Q: This site on serine acetyltransferase, from a bacterium of the Terrabacteria group, mixes isoleucines and prolines with charged residues. How can an antibody Fv cover the nonpolar surface while accommodating the charges?

Target: MSVNSKIGKGLYIGHPFAITINPESIIGENCNIHKGVTIGQENRGKKKGTPSIGNEVWIGINSTIVGNVRIGNDVLISANSFVNFDVPDHSIVIGNPGKIIPKENATKDYINNKYNDTCK

Starting Fv: VH: QVQLVQSGAEVKKPGASVKVSCKASGYTFSDYEVSWVRQAPGQGLEWMGWIIPLLDISSYNQKLQGRVTMTTDTSTSTAYMELRSLRSDDTAVYYCARILGGPDDENNYWGQGTLVTVSS VL: DIVMTQSPDSLAVSLGERATINCKSSQSLLSSFKNLNYLTWYQQKPGQPPKLLIYWASKRASGVPDRFSGSGSGTDFTLTISSLQAEDVAVYYCQSLLNDPYTFGQGTKLEIK

A model of the two together, with the target as the first chain:
């Protein structure tokens, strides 16, 4: 197994300082990850494991995503959010602990440089 | 206990404006949306919009033709809905509510309603 | 905008009998993420705000009796009351959670026959 996470195409890292990504994590296409973000392991309970993150996920500054949780597609995780639960597609996540607000096109105007979008 | 307490009933003339307040207690006000929903006498529910204080973002039902503005004051945990250029068909009970959430959160918090009567 | 259409507009059912209320959306509310559906059901009695019954199409809210259940997927959803009680007389609404506007159905008035 690669020591790196399985990361989809089009990853944007706005400022790489203090970003921690567990190597067992899965990250989809066109995700944006900002400084101070942790994508980490949970060692206990039914959420033991690492996150699986879908496509078009924008992860704001100092947010934490931990455990065997699945983050769907088109998810905006606002700054300083704590996420140790599953997040469905089309969601805005806010606060610590995180709260979900359903919203289609949740990452509109946040993810601008998408893989395979340049010719269309 | 989560509570949403609204301002009292109002009687307005066509062309005027109304501003309804909604004071929240029992939760971290900035971490959730405040939705506004109205119900004309004998009619169904109409979603008017929401505001998310933490992100300072809002979304409005475009059928209100730009006549609605939603604001918050986080220092008093109070949301406001202003409807301008009132018409007789704006006569309704206006509710503030916290009703959006993820699949593991039930959200069922409604204000008591504010009757706004628009008559000439 | 998503249009939510309920049927019937009104319904009369005898005590202890099954009541069925349908809700149809103009576009799919199904997410491939765990096959969740972006749909909520409310009960509203006169002079009161709506009360949550079912969220995410099939999850019964706290304090809601077992006789209430939600089913369906995609564009077609059903609220079922398995054995009607007198206190169930109300107007019932579905609501889309998919996107703003978070549209309500027009409502279904339920009465005792």
């Amino acid at each position: 197994m690669s020591v790196n996470s399985k990361i989809g195409k089009g990853l944007y890292i706005g400022h790489p300082f203090a970003i921690t990504i567990n190597p067992e994590s899965i990250i989809g296409e066109n995700c944006n990850i900002h400084k101070g973000v942790t994508i980490g392991q949970e060692n206990r309970g039914k959420k033991k494991g690492t996150p699986s993150i879908g496509n078009e996920v924008w992860i704001g500054i100092n947010s934490t995503i931990v455990g065997n949780v699945r983050i769907g597609n088109d998810v905006l995780i606002s700054a300083n959010s704590f996420v140790n639960f599953d997040v469905p597609d089309h969601s805005i996540v806010i606060g610590n602990p995180g709260k979900i607000i359903p919203k289609e096109n949740a990452t509109k105007d946040y993810i601008n440089n998408k893989y395979n979008d340049t010719c269309k | 206990q989560v509570q949403l307490v609204q301002s009292g009933a109002e009687v307005k003339k066509p062309g005027a404006s109304v501003k309804v307040s909604c004071k929240a207690s029992g939760y971290t006000f900035s971490d959730y949306e405040v939705s506004w929903v109205r119900q004309a006498p004998g009619q169904g529910l109409e979603w008017m919009g929401w505001i998310i204080p933490l992100l300072d973002i809002s979304s409005y039902n475009q059928k209100l033709q730009g006549r609605v503005t939603m604001t918050t004051d986080t220092s008093t945990s109070t949301a406001y809905m202003e409807l301008r250029s009132l018409r007789s068909d704006d006569t309704a009970v206006y509710y503030c509510a916290r009703i959006l959430g993820g699949p593991d959160d039930e959200n069922n918090y409604w204000g008591q309603g504010t009757l706004v009567t628009v008559s000439s | 905008d998503i249009v939510m259409t309920q049927s019937p507009d009104s319904l009369a059912v005898s005590l202890g009998e099954r009541a069925t209320i349908n809700c149809k959306s103009s576009q799919s509310l199904l997410s491939s993420f765990k096959n969740l559906n972006y749909l909520t059901w409310y009960q509203q009695k006169p002079g009161q705000p709506p009360k949550l019954l079912i969220y995410w199409a099939s999850k019964r809210a706290s304090g809601v009796p077992d006789r209430f259940s939600g089913s369906g997927s995609g564009t077609d959803f059903t609220l079922t009351i398995s054995s009607l009680q007198a206190e169930d007389v109300a107007v019932y609404y579905c609501q889309s959670l998919l996107n703003d506007p978070y549209t309500f159905g027009q409502g279904t008035k339920l009465e005792i026959k």

A: We can compare designs with the template, the best so far. All structures and binding outcomes here come from computation, not measurement. HC and LC mark the antibody's heavy and light chains, each numbered sequentially; unmarked residues are the target's.

Q: What do HC Gly101Asp and LC Leu36Val do?

A: The glycine grazes Ile100 and Pro102, and the leucine rests on Pro88. The pair is predicted to impair binding severely. No reliable pose emerges, though a carboxylate may be costly beside nonpolar residues.

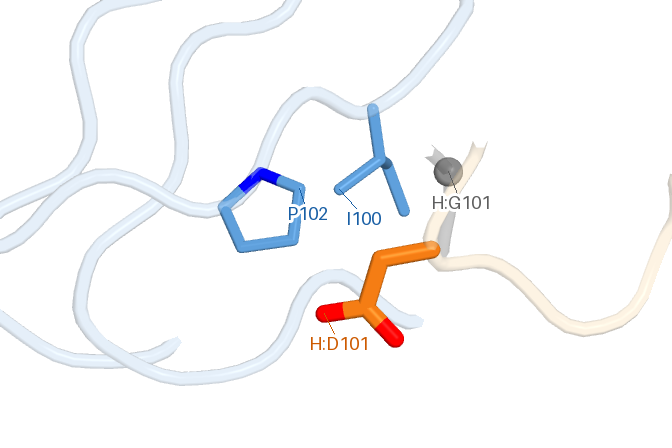
HC Gly101Asp is overlaid on the template's pose near Ile100 and Pro102, with the old residue gray, the new orange and the target blue. Each close-up shows one of several predicted models, with close polar atoms joined by dashes; the text follows the consensus of the predictions, so the two can differ.

Q: And HC Ser30Pro, Tyr32Lys and Glu33Ser?

A: The tyrosine lies against Lys99, while the serine and glutamate brush Ile94 and Ile101, respectively. This design is predicted to destabilize the complex greatly. Its placement is uncertain; repulsion between the new lysine and Lys99 could contribute.

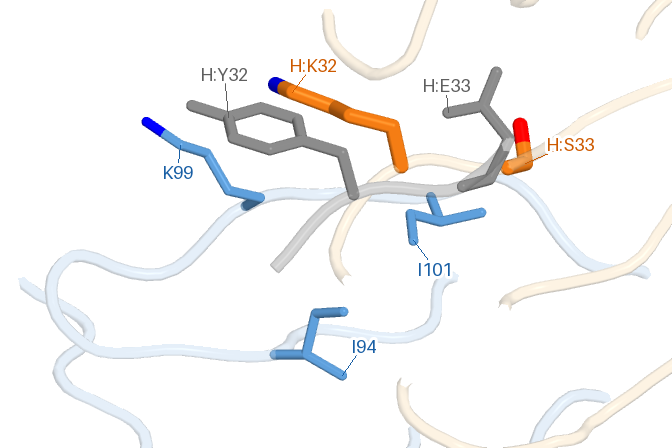
HC Tyr32Lys and Glu33Ser appear with Ile94, Lys99 and Ile101.

Q: What about HC Tyr32Asp, Leu55Ile and Gly102Pro?

A: The tyrosine meets Lys99, the leucine meets Ile94, and the glycine hydrogen-bonds to Ile100, backbone to backbone. Replacing them is predicted to impair binding sharply, leaving no dependable pose. Proline restricts the backbone and lacks an amide hydrogen, so it may disturb that pairing.

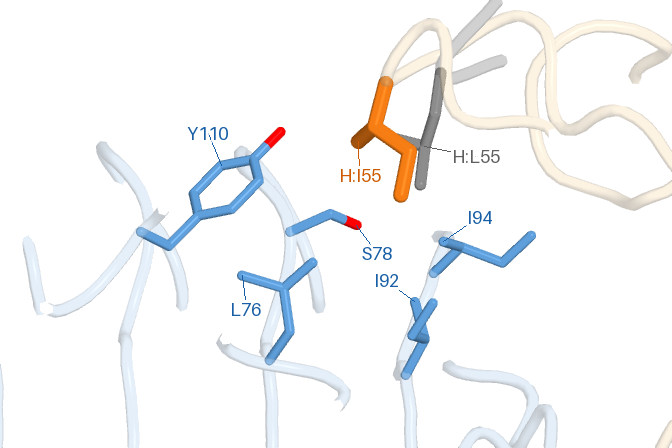
HC Leu55Ile is shown with Leu76, Ile92, Ile94 and Tyr110.

Q: How do HC Ile52Phe and LC Asp100Gln fare?

A: The isoleucine contacts Ile101, and the aspartate forms a salt bridge with Lys103. The substitutions are predicted to destabilize the complex strongly. The geometry is unresolved, but lost charge pairing and crowding by the ring are plausible causes.

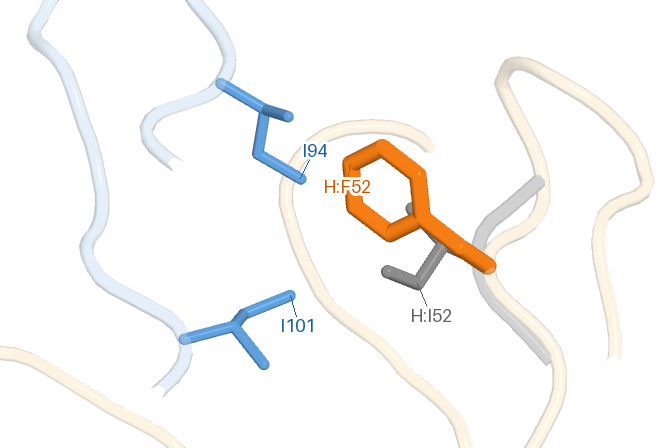
HC Ile52Phe is overlaid on the template's pose beside Ile94 and Ile101.

Q: And HC Glu33Leu with LC Phe33Thr and LC Tyr102Asp?

A: The glutamate skims Ile101, the phenylalanine covers Arg70, Gly72 and Asp86 through Pro88, and the tyrosine hydrogen-bonds to the Pro102 backbone. Together these changes are predicted to impair binding greatly. Without a trustworthy pose, losing the tyrosine's bond is only a candidate explanation.

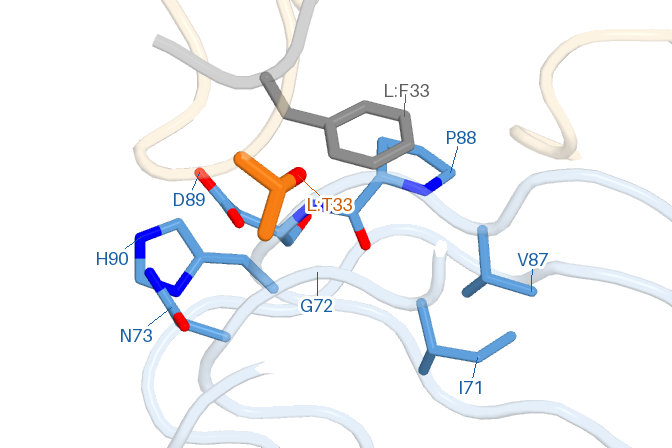
LC Phe33Thr is overlaid on the template's pose near Gly72, Val87 and Pro88.

Q: What follows from HC Asp31Asn, HC Leu54Ile and LC Asn99His?

A: The aspartate pairs with Lys99, the leucine grazes Ile94 and Gly95, and LC Asn99 hydrogen-bonds to Lys103 and the Glu104 backbone. This design is predicted to destabilize the complex. Its contacts are uncertain, though weaker polar pairing could be responsible.

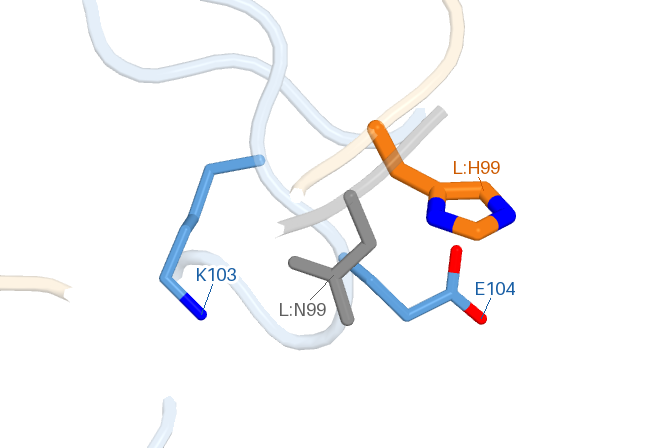
LC Asn99His appears beside Lys103 and Glu104.

Q: What about LC Phe33Thr with LC Tyr38Phe?

A: LC Phe33 spans the patch around Arg70 and Pro88; the tyrosine touches Pro102 and hydrogen-bonds to the Asp89 backbone. The pair is predicted to improve binding, and this becomes the template. The pose shifts: threonine meets Arg70 and Asp86, and the new phenylalanine contacts Pro88 and Pro102. HC Trp50 gains Ile101 and HC Ile52 gains Ile92, while HC Gly102 loses its bond to Ile100. A ring without a hydroxyl may suit the prolines, although neither substitution is isolated.

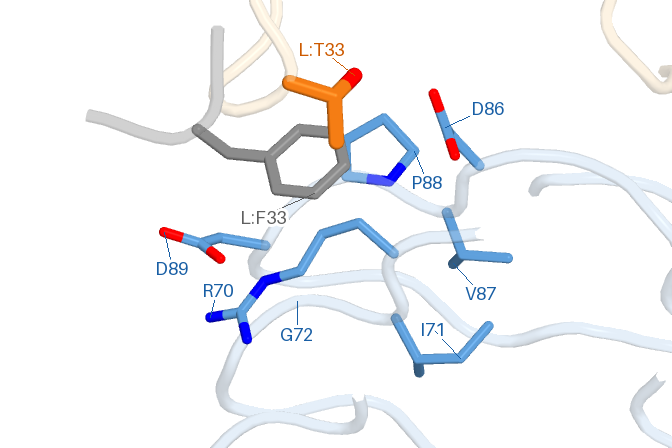
LC Phe33Thr is shown with Arg70, Asp86, Val87 and Pro88.

Q: From there, what do HC Glu33Thr, HC Gly101Asp and LC Tyr102Phe do?

A: The glutamate brushes Ile94 and Ile101, this glycine now makes the backbone bond to Ile100, and the tyrosine bonds to Pro102. The combination is predicted to destabilize the complex severely, with no credible pose. Phenylalanine lacks the bonding hydroxyl, and aspartate may again be unwelcome near Ile100.

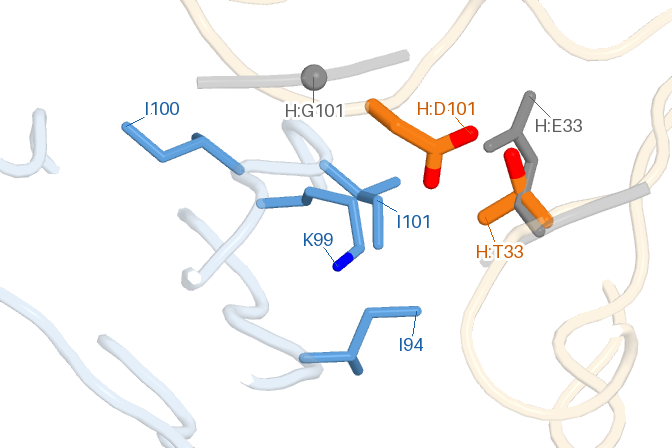
HC Gly101Asp and Glu33Thr appear with Ile94, Lys99, Ile100 and Ile101.

Q: And LC Lys34Asn, Leu98Tyr and Asn99Thr?

A: The lysine has no lasting contact, the leucine skims Pro102, and LC Asn99 hydrogen-bonds to Glu104. These substitutions are predicted to stabilize the complex and are carried forward. LC Asn34 settles against Asp86, while the tyrosine and threonine preserve their predecessors' contacts. LC Thr33 gains Val87 and Pro88, and HC Ile57 gains Ile92. The added packing may outweigh hydrogen bonds lost between LC Ser32 and Asp89.

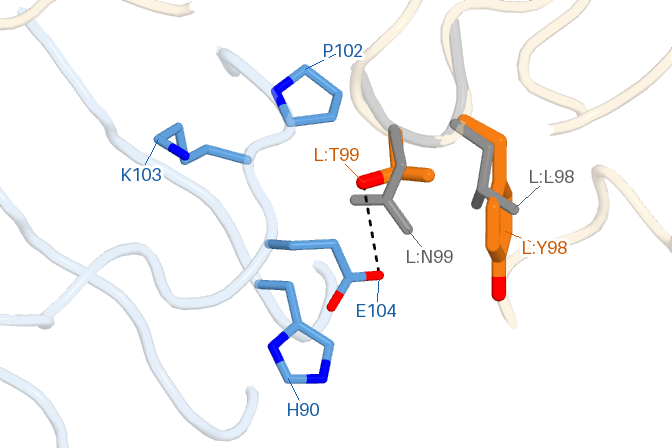
LC Asn99Thr and Leu98Tyr are shown with His90, Pro102, Lys103 and Glu104.

Q: How about HC Asp31Leu, HC Asn107Ser and LC Phe38Thr?

A: Both HC residues lightly touch Lys99, the aspartate also grazing Ile94, while the phenylalanine rests on Pro88 and Pro102. This design is predicted to impair binding greatly. Leucine reaches Ile94, but serine and threonine make no steady contact, and LC Thr99 loses its Glu104 bond. Uncovering the prolines probably contributes.

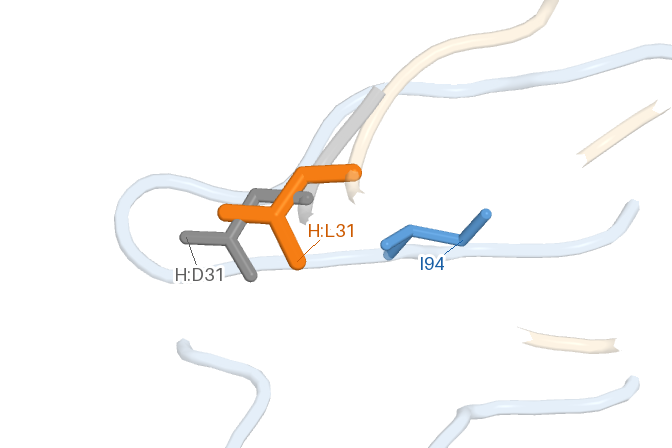
HC Asp31Leu appears beside Ile94.

Q: What happens with HC Tyr32Val and LC Thr33Gln?

A: The tyrosine contacts Lys99; the threonine contacts Arg70, Val87 and Pro88. The pair is predicted to destabilize the complex strongly. Valine only grazes Ile94, which HC Ile52 releases. Glutamine keeps Pro88 but trades Arg70 and Val87 for hydrogen bonds to Asp89, which may not repay the lost packing.

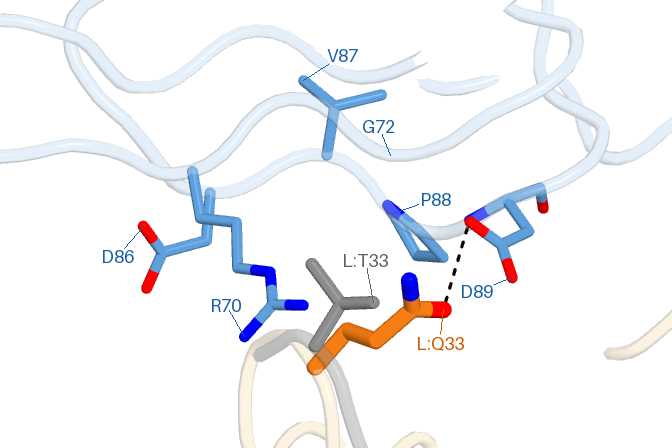
LC Thr33Gln is shown with Arg70, Val87, Pro88 and Asp89.

Q: And HC Leu55Val, HC Leu100Gln and LC Phe38Tyr?

A: The leucines touch Ser78 and Ile101, respectively, and the phenylalanine touches both prolines. The set is predicted to impair binding. Both HC contacts survive, and valine's backbone bonds to Tyr110, but the restored tyrosine misses Pro88, and LC Thr33 loses Arg70 and Val87. The hydroxyl may disrupt packing here, though glutamine's polarity could also matter.

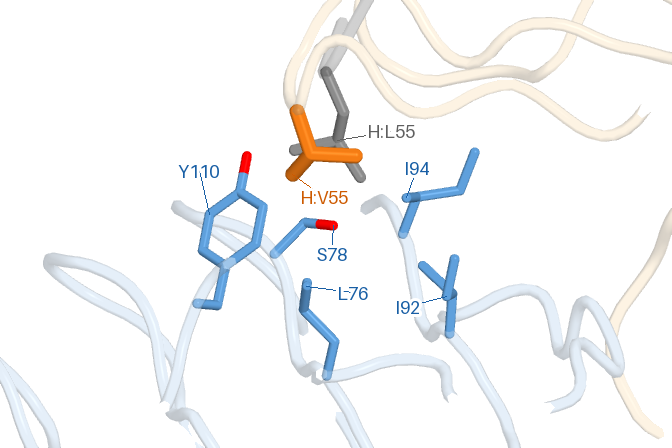
HC Leu55Val appears with Ser78, Ile92, Ile94 and Tyr110.

Q: What of HC Tyr32Gly, Glu33Leu and Gly101Leu?

A: The tyrosine lies against Lys99, the glutamate brushes Ile94 and Ile101, and HC Gly101 pairs with the Ile100 backbone. This design is predicted to improve binding and becomes the template. HC Gly32 has no steady contact, but HC Leu33 packs against Ile101, HC Leu101 keeps the backbone bond, and HC Leu100 gains Ile94 and Lys99. Better nonpolar coverage is a likely reason, though no single substitution can take the credit.

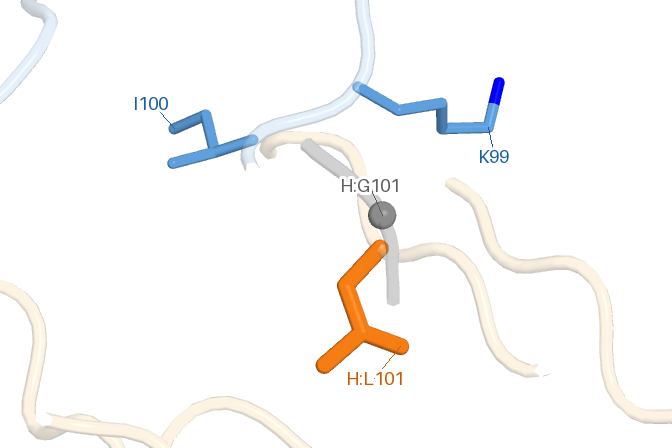
HC Gly101Leu is shown with Lys99 and Ile100.

Q: How do HC Ile52Val, Ser58Ala and Gly102Tyr fare?

A: The isoleucine sits against Ile92, the serine skims Lys103, and the glycine grazes Gly98 and Lys99. The changes are predicted to destabilize the complex. Tyrosine contacts Pro97 and Lys99, but valine merely brushes Ile94 and Ile101, and alanine has no lasting partner. HC Ile57 also leaves Ile92, so exposing that side chain may outweigh the gains.

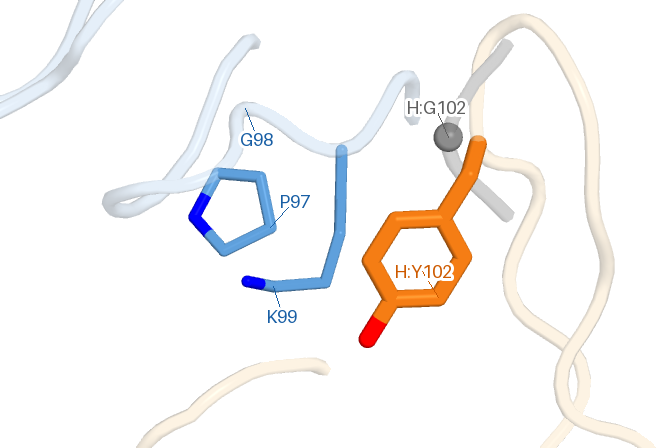
HC Gly102Tyr appears with Pro97, Gly98 and Lys99.

Q: Which design is best overall?

A: The one combining HC Tyr32Gly, Glu33Leu and Gly101Leu with LC Phe33Thr, Lys34Asn, Tyr38Phe, Leu98Tyr and Asn99Thr. It is predicted to improve binding greatly over the start, with a confidently modelled interface.

Its sequence: VH: QVQLVQSGAEVKKPGASVKVSCKASGYTFSDGLVSWVRQAPGQGLEWMGWIIPLLDISSYNQKLQGRVTMTTDTSTSTAYMELRSLRSDDTAVYYCARILLGPDDENNYWGQGTLVTVSS VL: DIVMTQSPDSLAVSLGERATINCKSSQSLLSSTNNLNFLTWYQQKPGQPPKLLIYWASKRASGVPDRFSGSGSGTDFTLTISSLQAEDVAVYYCQSLYTDPYTFGQGTKLEIK

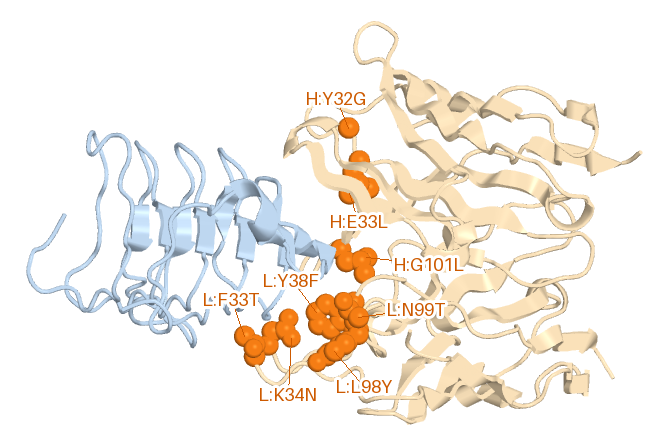
The whole complex shows the target pale blue, the binder pale orange and side chains differing from the start as orange spheres.

Q: What does this target want from a binder?

A: The predictions favor nonpolar side chains over Ile92, Ile94 and Ile101, supplied by HC Leu33, Trp50, Ile52, Ile57 and Leu100, plus a backbone bond from HC position 101 to Ile100. They favor LC Phe38 against Pro88 and Pro102, with compact LC Thr33 and LC Asn34 nearby. Polar groups have specific partners: HC Asp105 with Lys99, LC Asp100 with Lys103, and LC Tyr102 with the Pro102 backbone.

Because substitutions come in groups, individual warnings are tentative. Still, the predictions disfavor aspartate at HC 101, proline at HC 102, replacing LC Asp100 or LC Tyr102, and trading away packing on Ile92 or around Pro88 for new contacts elsewhere.